The surface we set our eyes on here belongs to a MazG-like NTP pyrophosphohydrolase domain-containing protein from Alteromonadales. The part covered by the binder had two characters: a loop offering the rings of a phenylalanine, a tryptophan and a proline, and beside it a helical face crowded with acidic side chains.

Here is the target: MSQSKDKTTNQESVLSNMMMSDSALTQAYLTQQRVAQYGFDWPSWHGVLEKVKEEVEEVNNELEADVIDLCKVKDEIGDLLFAVVNLARNQGLDPETVLSEATKKFTNRFLQVEALLHREDSNIKQANLSEMEQAWQKVKLNELECD

And here is the starting design, a 94-residue minibinder: DEDLDRLFAAFLALAEAAEDYLRAPGARRRRRRSFRRQTRIFQEAREAGQVTRGSFAFILFEIRRSLRRASGGSYRRNRRLQRAIRRLERLLAQ

In silico complex, binder last:
Amino acid sequence: MSQSKDKTTNQESVLSNMMMSDSALTQAYLTQQRVAQYGFDWPSWHGVLEKVKEEVEEVNNELEADVIDLCKVKDEIGDLLFAVVNLARNQGLDPETVLSEATKKFTNRFLQVEALLHREDSNIKQANLSEMEQAWQKVKLNELECD
Amino acid sequence: DEDLDRLFAAFLALAEAAEDYLRAPGARRRRRRSFRRQTRIFQEAREAGQVTRGSFAFILFEIRRSLRRASGGSYRRNRRLQRAIRRLERLLAQ
């Protein structure tokens, strides 16, 4: 009659019965949202943003080491990603949408840079750094002025 | 709320003990500075009425995490820190 120890693993966590997602961004969001329902959260966006800054500094510390430990770098980058998701969540934003829109914006700019270079008989493989920077800046300015 | 005032006093005692611990020789100056900013942000949130009981459970978790990053498990041998942690834990359990 020693099954009582086995049954202690049935104690429910506040994370039990969470909606599950295959997306790492969505899963982090859902985890953070669940614990926030119980007040486990920064009381304001200032703390959330400070945490993002702290995680950037931790990544910097690991990369400045004389010998880089990739396991520690991985852990700190993971913590940074988690903190950025938390910032999006704190501001009522869906991290999937936020990242998807940033990716589309970059993609559209890159295609416009390639088109610009091709009109000048160049391409991404041949352009020097100055040409790339000029093309990129021109594309950004056109986007702002057309809005 | 008198309960939030007791929790806040316990938090301040813990924050002071943690800051003192992070001042030890070989401690990373950037971590102590970041900890001070986090502490100040929490204090300002309290003054603005934005803090709840769950906020104190969260900040206790974050302080433990910061201490573990700075020292691994060694901070657990510091008696002042442990008294401050246990006091906040007891208040949160009520």
């Amino acid at each position: 009659m020693s099954q009582s120890k086995d049954k202690t693993t049935n104690q429910e966590s506040v994370l039990s019965n969470m909606m599950m997602s295959d997306s790492a961004l969505t899963q982090a969001y859902l985890t953070q949202q669940r614990v926030a329902q119980y007040g486990f959260d920064w009381p304001s966006w200032h703390g959330v943003l400070e945490k993002v800054k702290e995680e950037v500094e931790e990544v910097n510390n690991e990369l400045e080491a004389d010998v880089i430990d990739l396991c520690k770098v991985k852990d700190e980058i993971g913590d940074l990603l988690f903190a950025v998701v938390n910032l999006a969540r704190n501001q009522g934003l869906d991290p999937e949408t936020v990242l998807s829109e940033a990716t589309k914006k970059f993609t559209n700019r890159f295609l416009q840079v390639e088109a610009l270079l091709h009109r000048e008989d160049s391409n991404i493989k041949q352009a020097n750094l100055s040409e790339m920077e000029q093309a990129w800046q021109k594309v950004k300015l056109n986007e702002l002025e057309c809005d | 709320d008198e309960d939030l005032d007791r929790l806040f006093a316990a938090f301040l005692a813990l924050a002071e003990a943690a800051e003192d611990y992070l001042r030890a020789p070989g401690a990373r100056r950037r971590r102590r500075r970041s900890f001070r900013r986090q502490t100040r942000i929490f204090q300002e949130a309290r003054e603005a009425g934005q803090v709840t009981r769950g906020s104190f459970a969260f900040i206790l978790f974050e302080i433990r995490r910061s201490l573990r990053r700075a020292s691994g498990g060694s901070y657990r041998r510091n008696r002042r820190l442990q008294r401050a942690i246990r006091r906040l834990e007891r208040l949160l359990a009520q």

The binder laid its second and third helices across that surface. Every structure and every effect on binding I describe was computed, and none was measured. Each mutant was built on, and compared with, the best design so far, which I call the template. The changes were always in the binder.

## Mutant 1: F42L and F61H

In the starting design, Phe42 on helix 2 rested on the target's Pro43, and Phe61 on helix 3 lay against the target's Phe40. Together, F42L and F61H were expected to weaken the complex, and the template stayed.

His61 still met Phe40, but Leu42 hardly reached Pro43, and the binder's Gln38 lost its hydrogen bond to the target's Glu54. Poorer nonpolar cover of the loop may have been the cause, though we can't divide the blame.

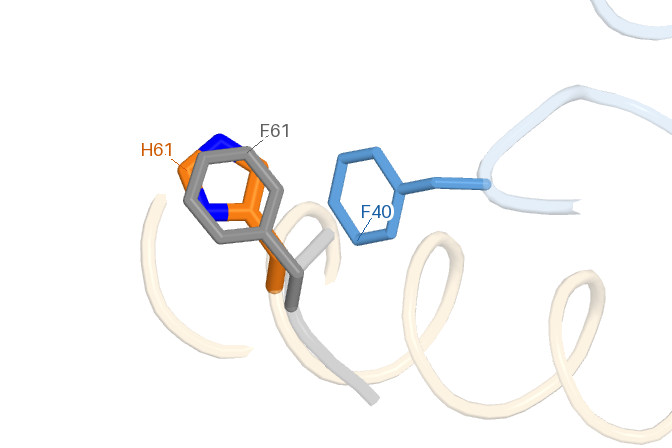
F61H beside the target's Phe40, with the old side chain in gray, the new one in orange and the target in blue. Dashes in these pictures mark polar contacts in a single prediction; only those that persist from model to model count as bonds in the text.

## Mutant 2: F61R

This time only Phe61, the partner of the target's Phe40, was replaced. F61R was a predicted loss for binding and was dropped.

The arginine could not be placed with confidence. Presumably a flexible, charged chain was a poor substitute for one ring lying against another.

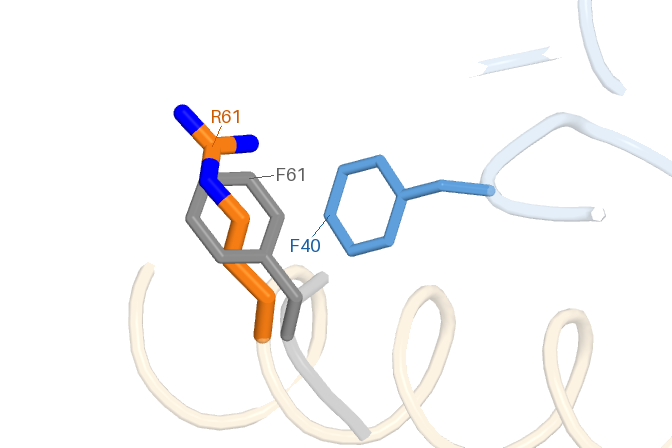
F61R with the target's Phe40.

## Mutant 3: Q38M and F58K

The binder's Gln38 touched the target's Trp42 and hydrogen-bonded to its Glu54, while Phe58 lay along the target's Phe40, Asp41 and Trp42. So here's the deal with the Q38M and F58K mutant: it was predicted to bind better, and it became the template.

Met38 packed against the target's Trp42 and Glu50, and Lys58 kept the phenylalanine's partners. The binder's Phe42, Ser55 and Ala57 gained contacts with the target's Trp42, Pro43 and Phe40, respectively, though Ser55 lost a backbone hydrogen bond to Gly39. Lysine may have suited this spot by offering a greasy stem and a positive tip near Asp41, but neither change was tested alone.

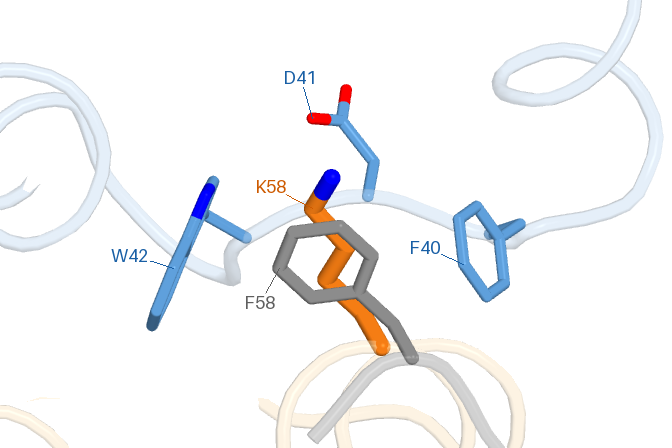
F58K with the target's Phe40, Asp41 and Trp42.

## Mutant 4: E62D and R65H

On helix 3, Glu62 touched the target's Trp42 and formed a salt bridge with its Lys51. Arg65 bridged to the target's Glu55 and Asp79, while sitting near the like charge of Lys51. According to the prediction, E62D with R65H made the binder no better or worse at holding the target, so the template stood.

Asp62 hydrogen-bonded to Trp42 and touched Lys51, and His65 hydrogen-bonded to Asp79. Some packing was lost elsewhere, but new salt bridges, from the binder's Arg30 and Arg37 to the target's Glu64 and Glu57, may have compensated.

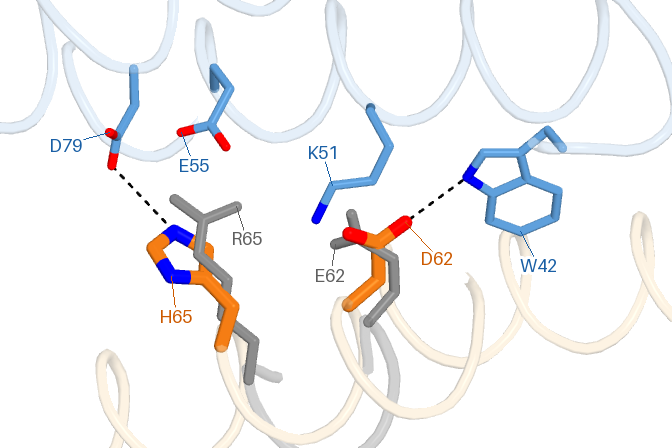
E62D and R65H with the target's Trp42, Lys51, Glu55 and Asp79.

## Mutant 5: F61K

Here lysine replaced the binder's Phe61, opposite the target's Phe40. Note that F61K was expected to weaken the complex greatly, and it was not kept.

Like arginine, lysine had no reliable modelled position. That left no contacts to interpret, but both results suggested that Phe40 preferred an uncharged ring as its neighbor.

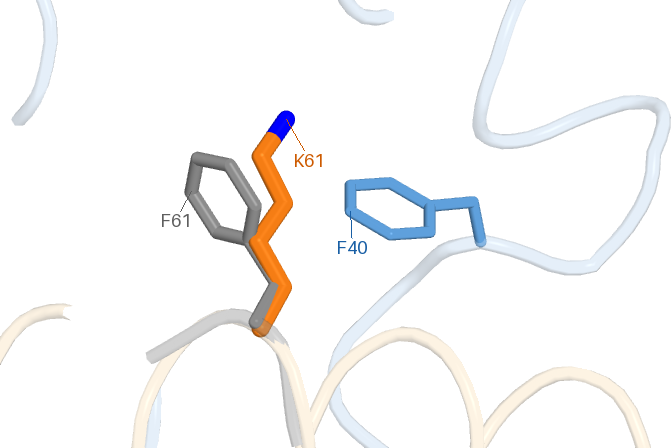
F61K laid onto the template's pose, with the target's Phe40.

## Mutant 6: Q50L and R65W

Gln50, in a binder loop, only grazed the target's Pro43 and Ser44, whereas Arg65 paired with the target's Glu55 and Asp79. Q50L with R65W was computed to be binding-neutral and was left behind.

Leu50 remained at the fringe, and Trp65 just brushed Asp79. The salt bridges went, along with some packing elsewhere, so Arg65 seemed less important than its contacts implied.

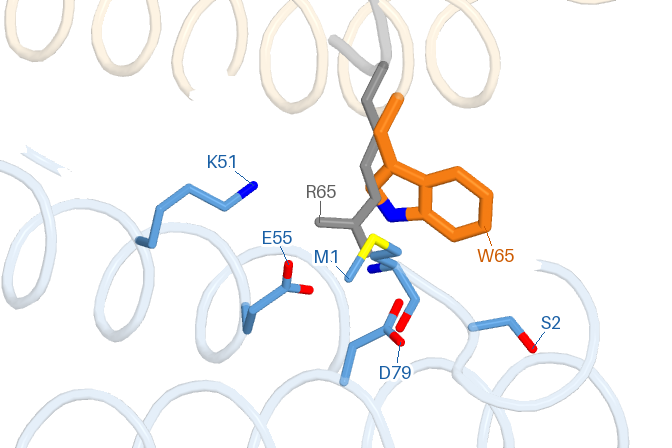
R65W with target residues including Lys51, Glu55 and Asp79.

## Mutant 7: E16R

This change reversed the charge of Glu16, on the binder's first helix, which had no lasting contact with the target. The deal with E16R was that predicted binding stayed about the same, and so the template was retained.

Arg16 found no steady partner either, and was probably too far away for its charge to matter.

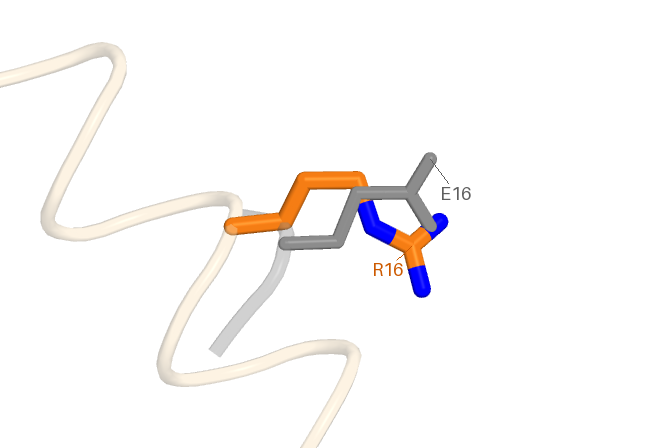
E16R, with no target residue close enough to be drawn.

## Mutant 8: R30S and M38Q

On helix 2, Arg30 hydrogen-bonded to the target's Asn61, and Met38 lay against the target's Trp42 and Glu50. According to the prediction, R30S together with the return to glutamine made the binder better at holding the target. This became the template.

Ser30 only skimmed the target's Glu57 and Asn61, Gln38 kept Trp42, and the binder's Arg28 came to rest on Asn61. Some packing elsewhere disappeared, so the contacts didn't readily explain the gain.

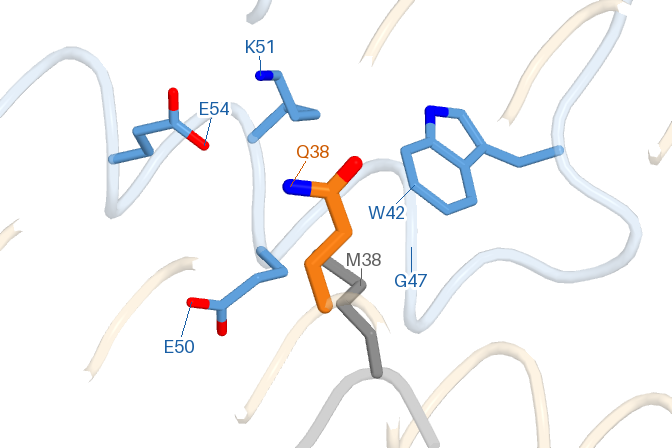
M38Q with the target's Trp42, Gly47, Glu50, Lys51 and Glu54.

## Mutant 9: R69E

The binder's Arg69 formed salt bridges with the target's Glu54, Glu55, Glu76 and Asp79, leaned on its Glu58 and lay near its Lys51. R69E was expected to weaken the complex and was discarded.

Glu69 faced like charges at Glu54, Glu58, Glu76 and Asp79. Most likely, attraction to this acidic cluster had turned into repulsion.

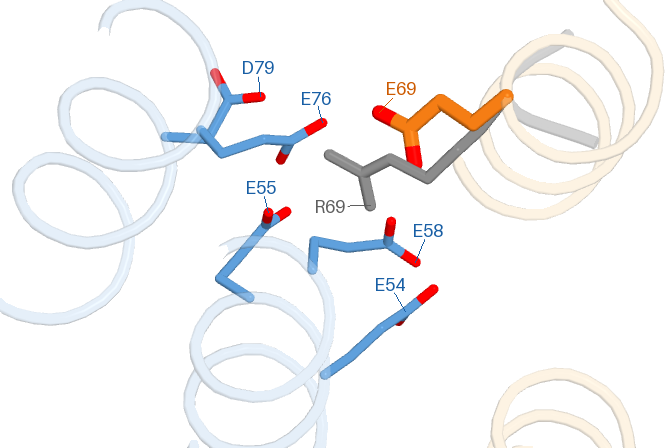
R69E with the target's Glu54, Glu55, Glu58, Glu76 and Asp79.

## Mutant 10: I41L and G54S

The binder's Ile41 sat against the target's His46 and Glu50, and Gly54 made only glancing contact with the target's Gly39, Phe40 and Asp41. I41L with G54S was a modelled loss for binding, so neither went forward.

Leu41 kept the same partners, while Ser54 touched Gly39 and hydrogen-bonded to the backbone of the target's Tyr38. Despite other new contacts, the binder's Arg69 lost its bridge to the target's Glu54. Either the altered branching or the added side chain may have shifted the fit.

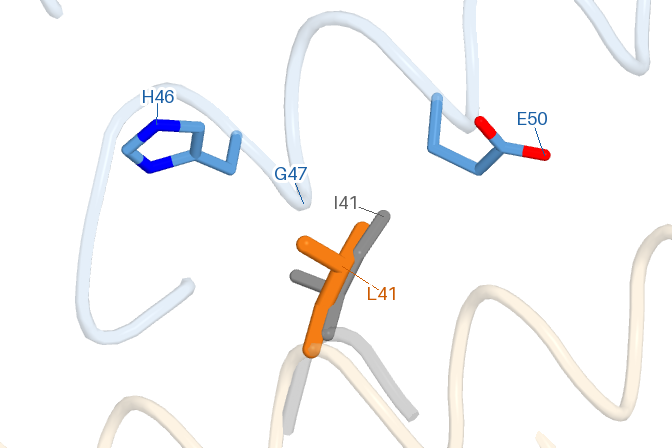
I41L with the target's His46, Gly47 and Glu50.

## Mutant 11: Q94E

Gln94, at the binder's C-terminus, had no regular partner on the target. So here's the deal with Q94E: it was predicted to bind about as well, and the template stayed.

The glutamate made no stable contact either, which was probably why it mattered so little.

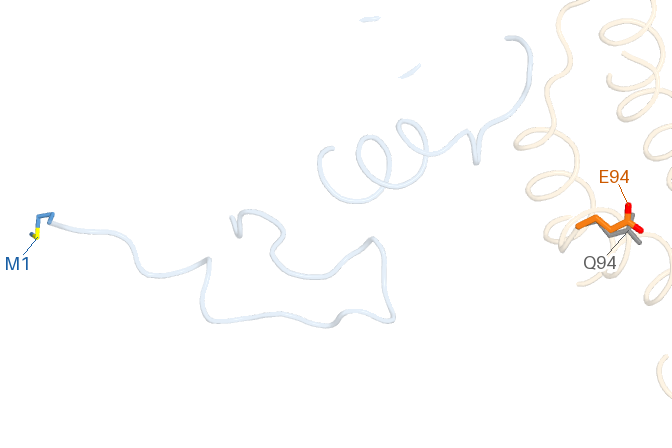
Q94E with the target's Met1.

## Mutant 12: A45D

Ala45, on helix 2, rested its methyl group on the target's Pro43. According to the prediction, A45D made the binder better at holding the target, and this mutant took over as the template.

Asp45 kept the proline contact and added a hydrogen bond to the target's Ser44. The binder's Ser55 also regained Pro43, and its Arg28 hydrogen-bonded to the target's Asn61. A short hydrogen-bond acceptor plausibly suited this polar edge of the loop.

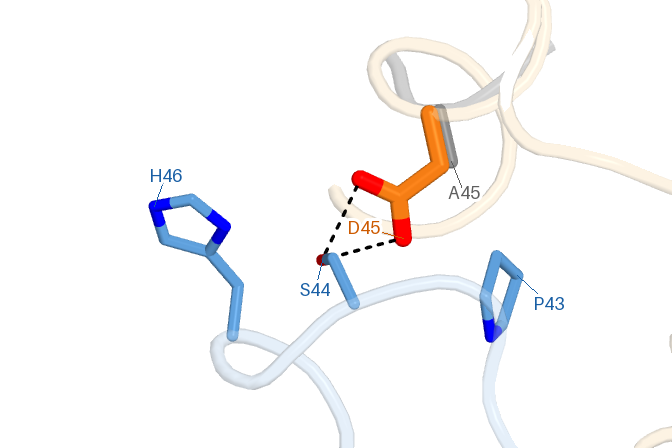
A45D with the target's Pro43, Ser44 and His46.

## Mutant 13: D45Q

That same Asp45, in contact with the target's Pro43 and Ser44, next became glutamine. D45Q was expected to weaken the complex severely, so aspartate remained.

Yet Gln45 still packed against Pro43 and hydrogen-bonded to Ser44, so the contacts didn't account for the drop. Perhaps the negative charge mattered, or the longer chain fitted less comfortably than either alanine or aspartate.

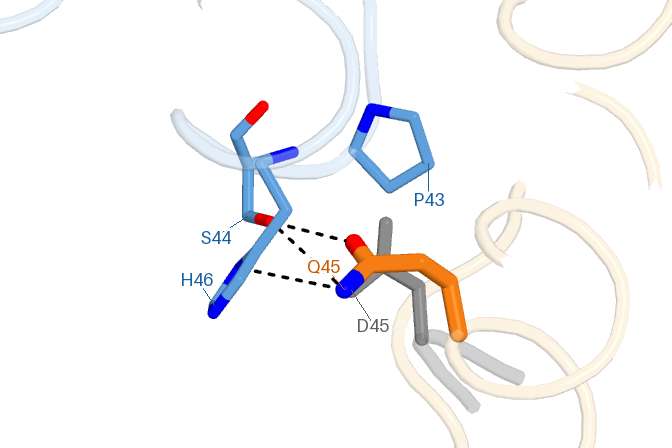
D45Q with the target's Pro43, Ser44 and His46.

## Mutant 14: Q50R

The binder's Gln50 still lay just within reach of the target's Pro43 and Ser44. Q50R was binding-neutral in the prediction and was not adopted.

Arg50 settled more closely on Ser44, but extra contact at this rim apparently bought little.

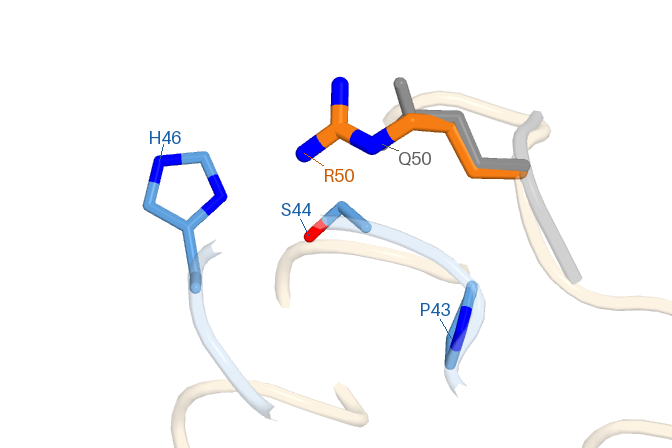
Q50R with the target's Pro43, Ser44 and His46.

## Mutant 15: V51A

Next door in the binder's loop, Val51 leaned on the target's Pro43. Here's the deal with V51A: its computed binding was about the same, and valine stayed.

Ala51 scarcely reached the proline, and the binder's Arg28 lost its hydrogen bond to the target's Asn61. Other binder residues around Pro43 may have covered it well enough.

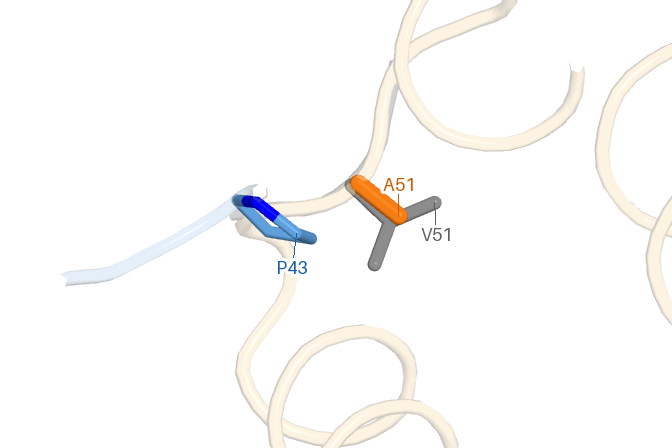
V51A with the target's Pro43.

## Mutant 16: R28M

Arg28, in another binder loop, both touched and hydrogen-bonded to the target's Asn61. According to the prediction, R28M left the binder no better or worse at holding the target, and the template was unchanged.

Met28 kept the packing without the hydrogen bond, suggesting that this bond was dispensable.

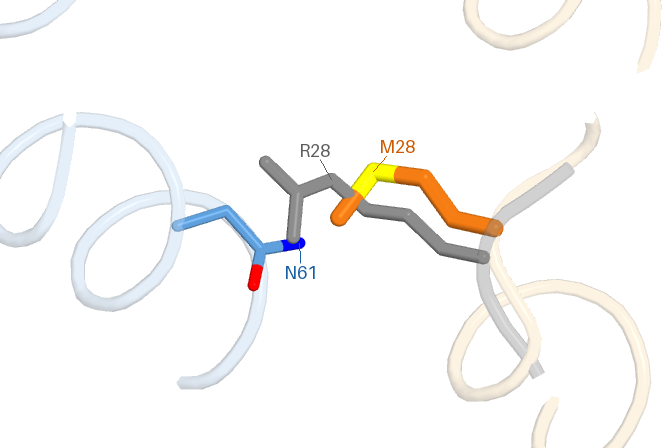
R28M with the target's Asn61.

## Mutant 17: F61L and R69E

The binder's Phe61 lay on the target's Phe40, and Arg69 by now bridged to the target's Glu54, Glu55, Glu58, Glu76 and Asp79. Note that F61L with R69E was expected to weaken the complex by a wide margin, and the pair was dropped.

Leu61 still touched Phe40, while Glu69 sat near the like charges of Glu58, Glu76 and Asp79. The fall exceeded that for R69E alone, hinting that leucine couldn't replace the ring, although the templates differed.

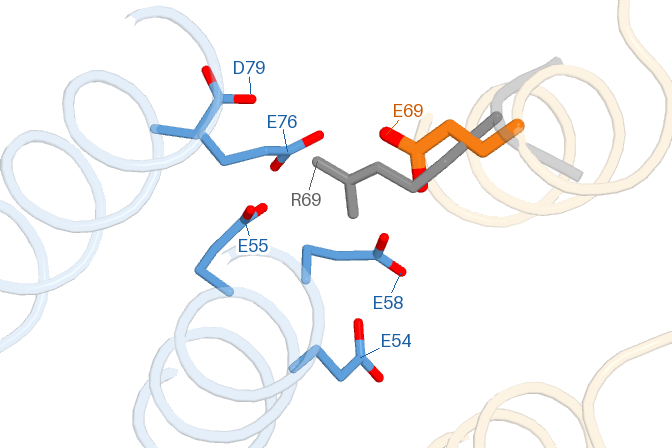
R69E with the target's Glu54, Glu55, Glu58, Glu76 and Asp79.

## Mutant 18: Q38M and Q50R

In this template, Gln38 packed against the target's Trp42 and Glu50 and hydrogen-bonded to its Gly47 backbone, while Gln50 brushed the target's Pro43 and Ser44. Q38M with Q50R was predicted to be binding-neutral and was not kept.

Met38 retained only Trp42, and Arg50 rested on Ser44. Since Q50R alone had also been neutral, glutamine and methionine seemed roughly interchangeable at position 38.

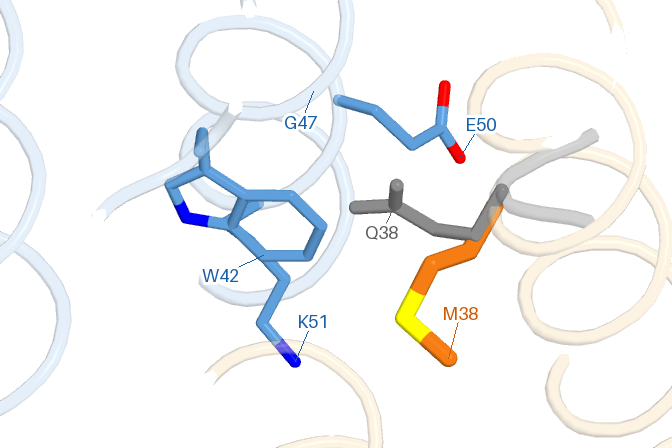
Q38M with the target's Trp42, Gly47, Glu50 and Lys51.

## The final design

The best design overall was mutant 12, which differed from the start by R30S, A45D and F58K. It was predicted to bind far better than the starting design, with a confidently modelled interface.

Here is its sequence: DEDLDRLFAAFLALAEAAEDYLRAPGARRSRRRSFRRQTRIFQEDREAGQVTRGSFAKILFEIRRSLRRASGGSYRRNRRLQRAIRRLERLLAQ

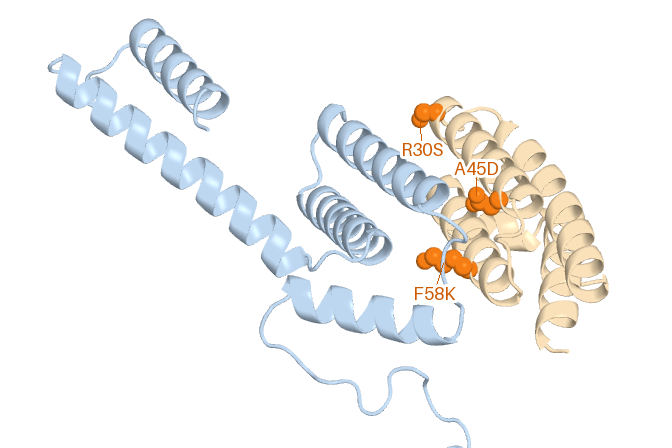
The whole final complex, with the target in pale blue, the binder in pale orange and the side chains that differ from the start as orange spheres.

So what did this target want? Along its loop, the predictions favored phenylalanine at binder position 61, against the target's Phe40, and a short, acidic aspartate at 45, beside its Pro43 and Ser44. On the helical face, they favored arginine at 69, reaching into the acidic cluster. Lysine at 58 and serine at 30 belonged to the favored design too, though each arrived alongside another change.

The predictions accepted glutamine or methionine at binder position 38, against the target's Trp42, and tolerated the changes tried at 16, 28, 50, 51, 62, 65 and 94. They argued against the pairs F42L with F61H and I41L with G54S, and most clearly against a positive charge at 61, a negative charge at 69 and glutamine at 45.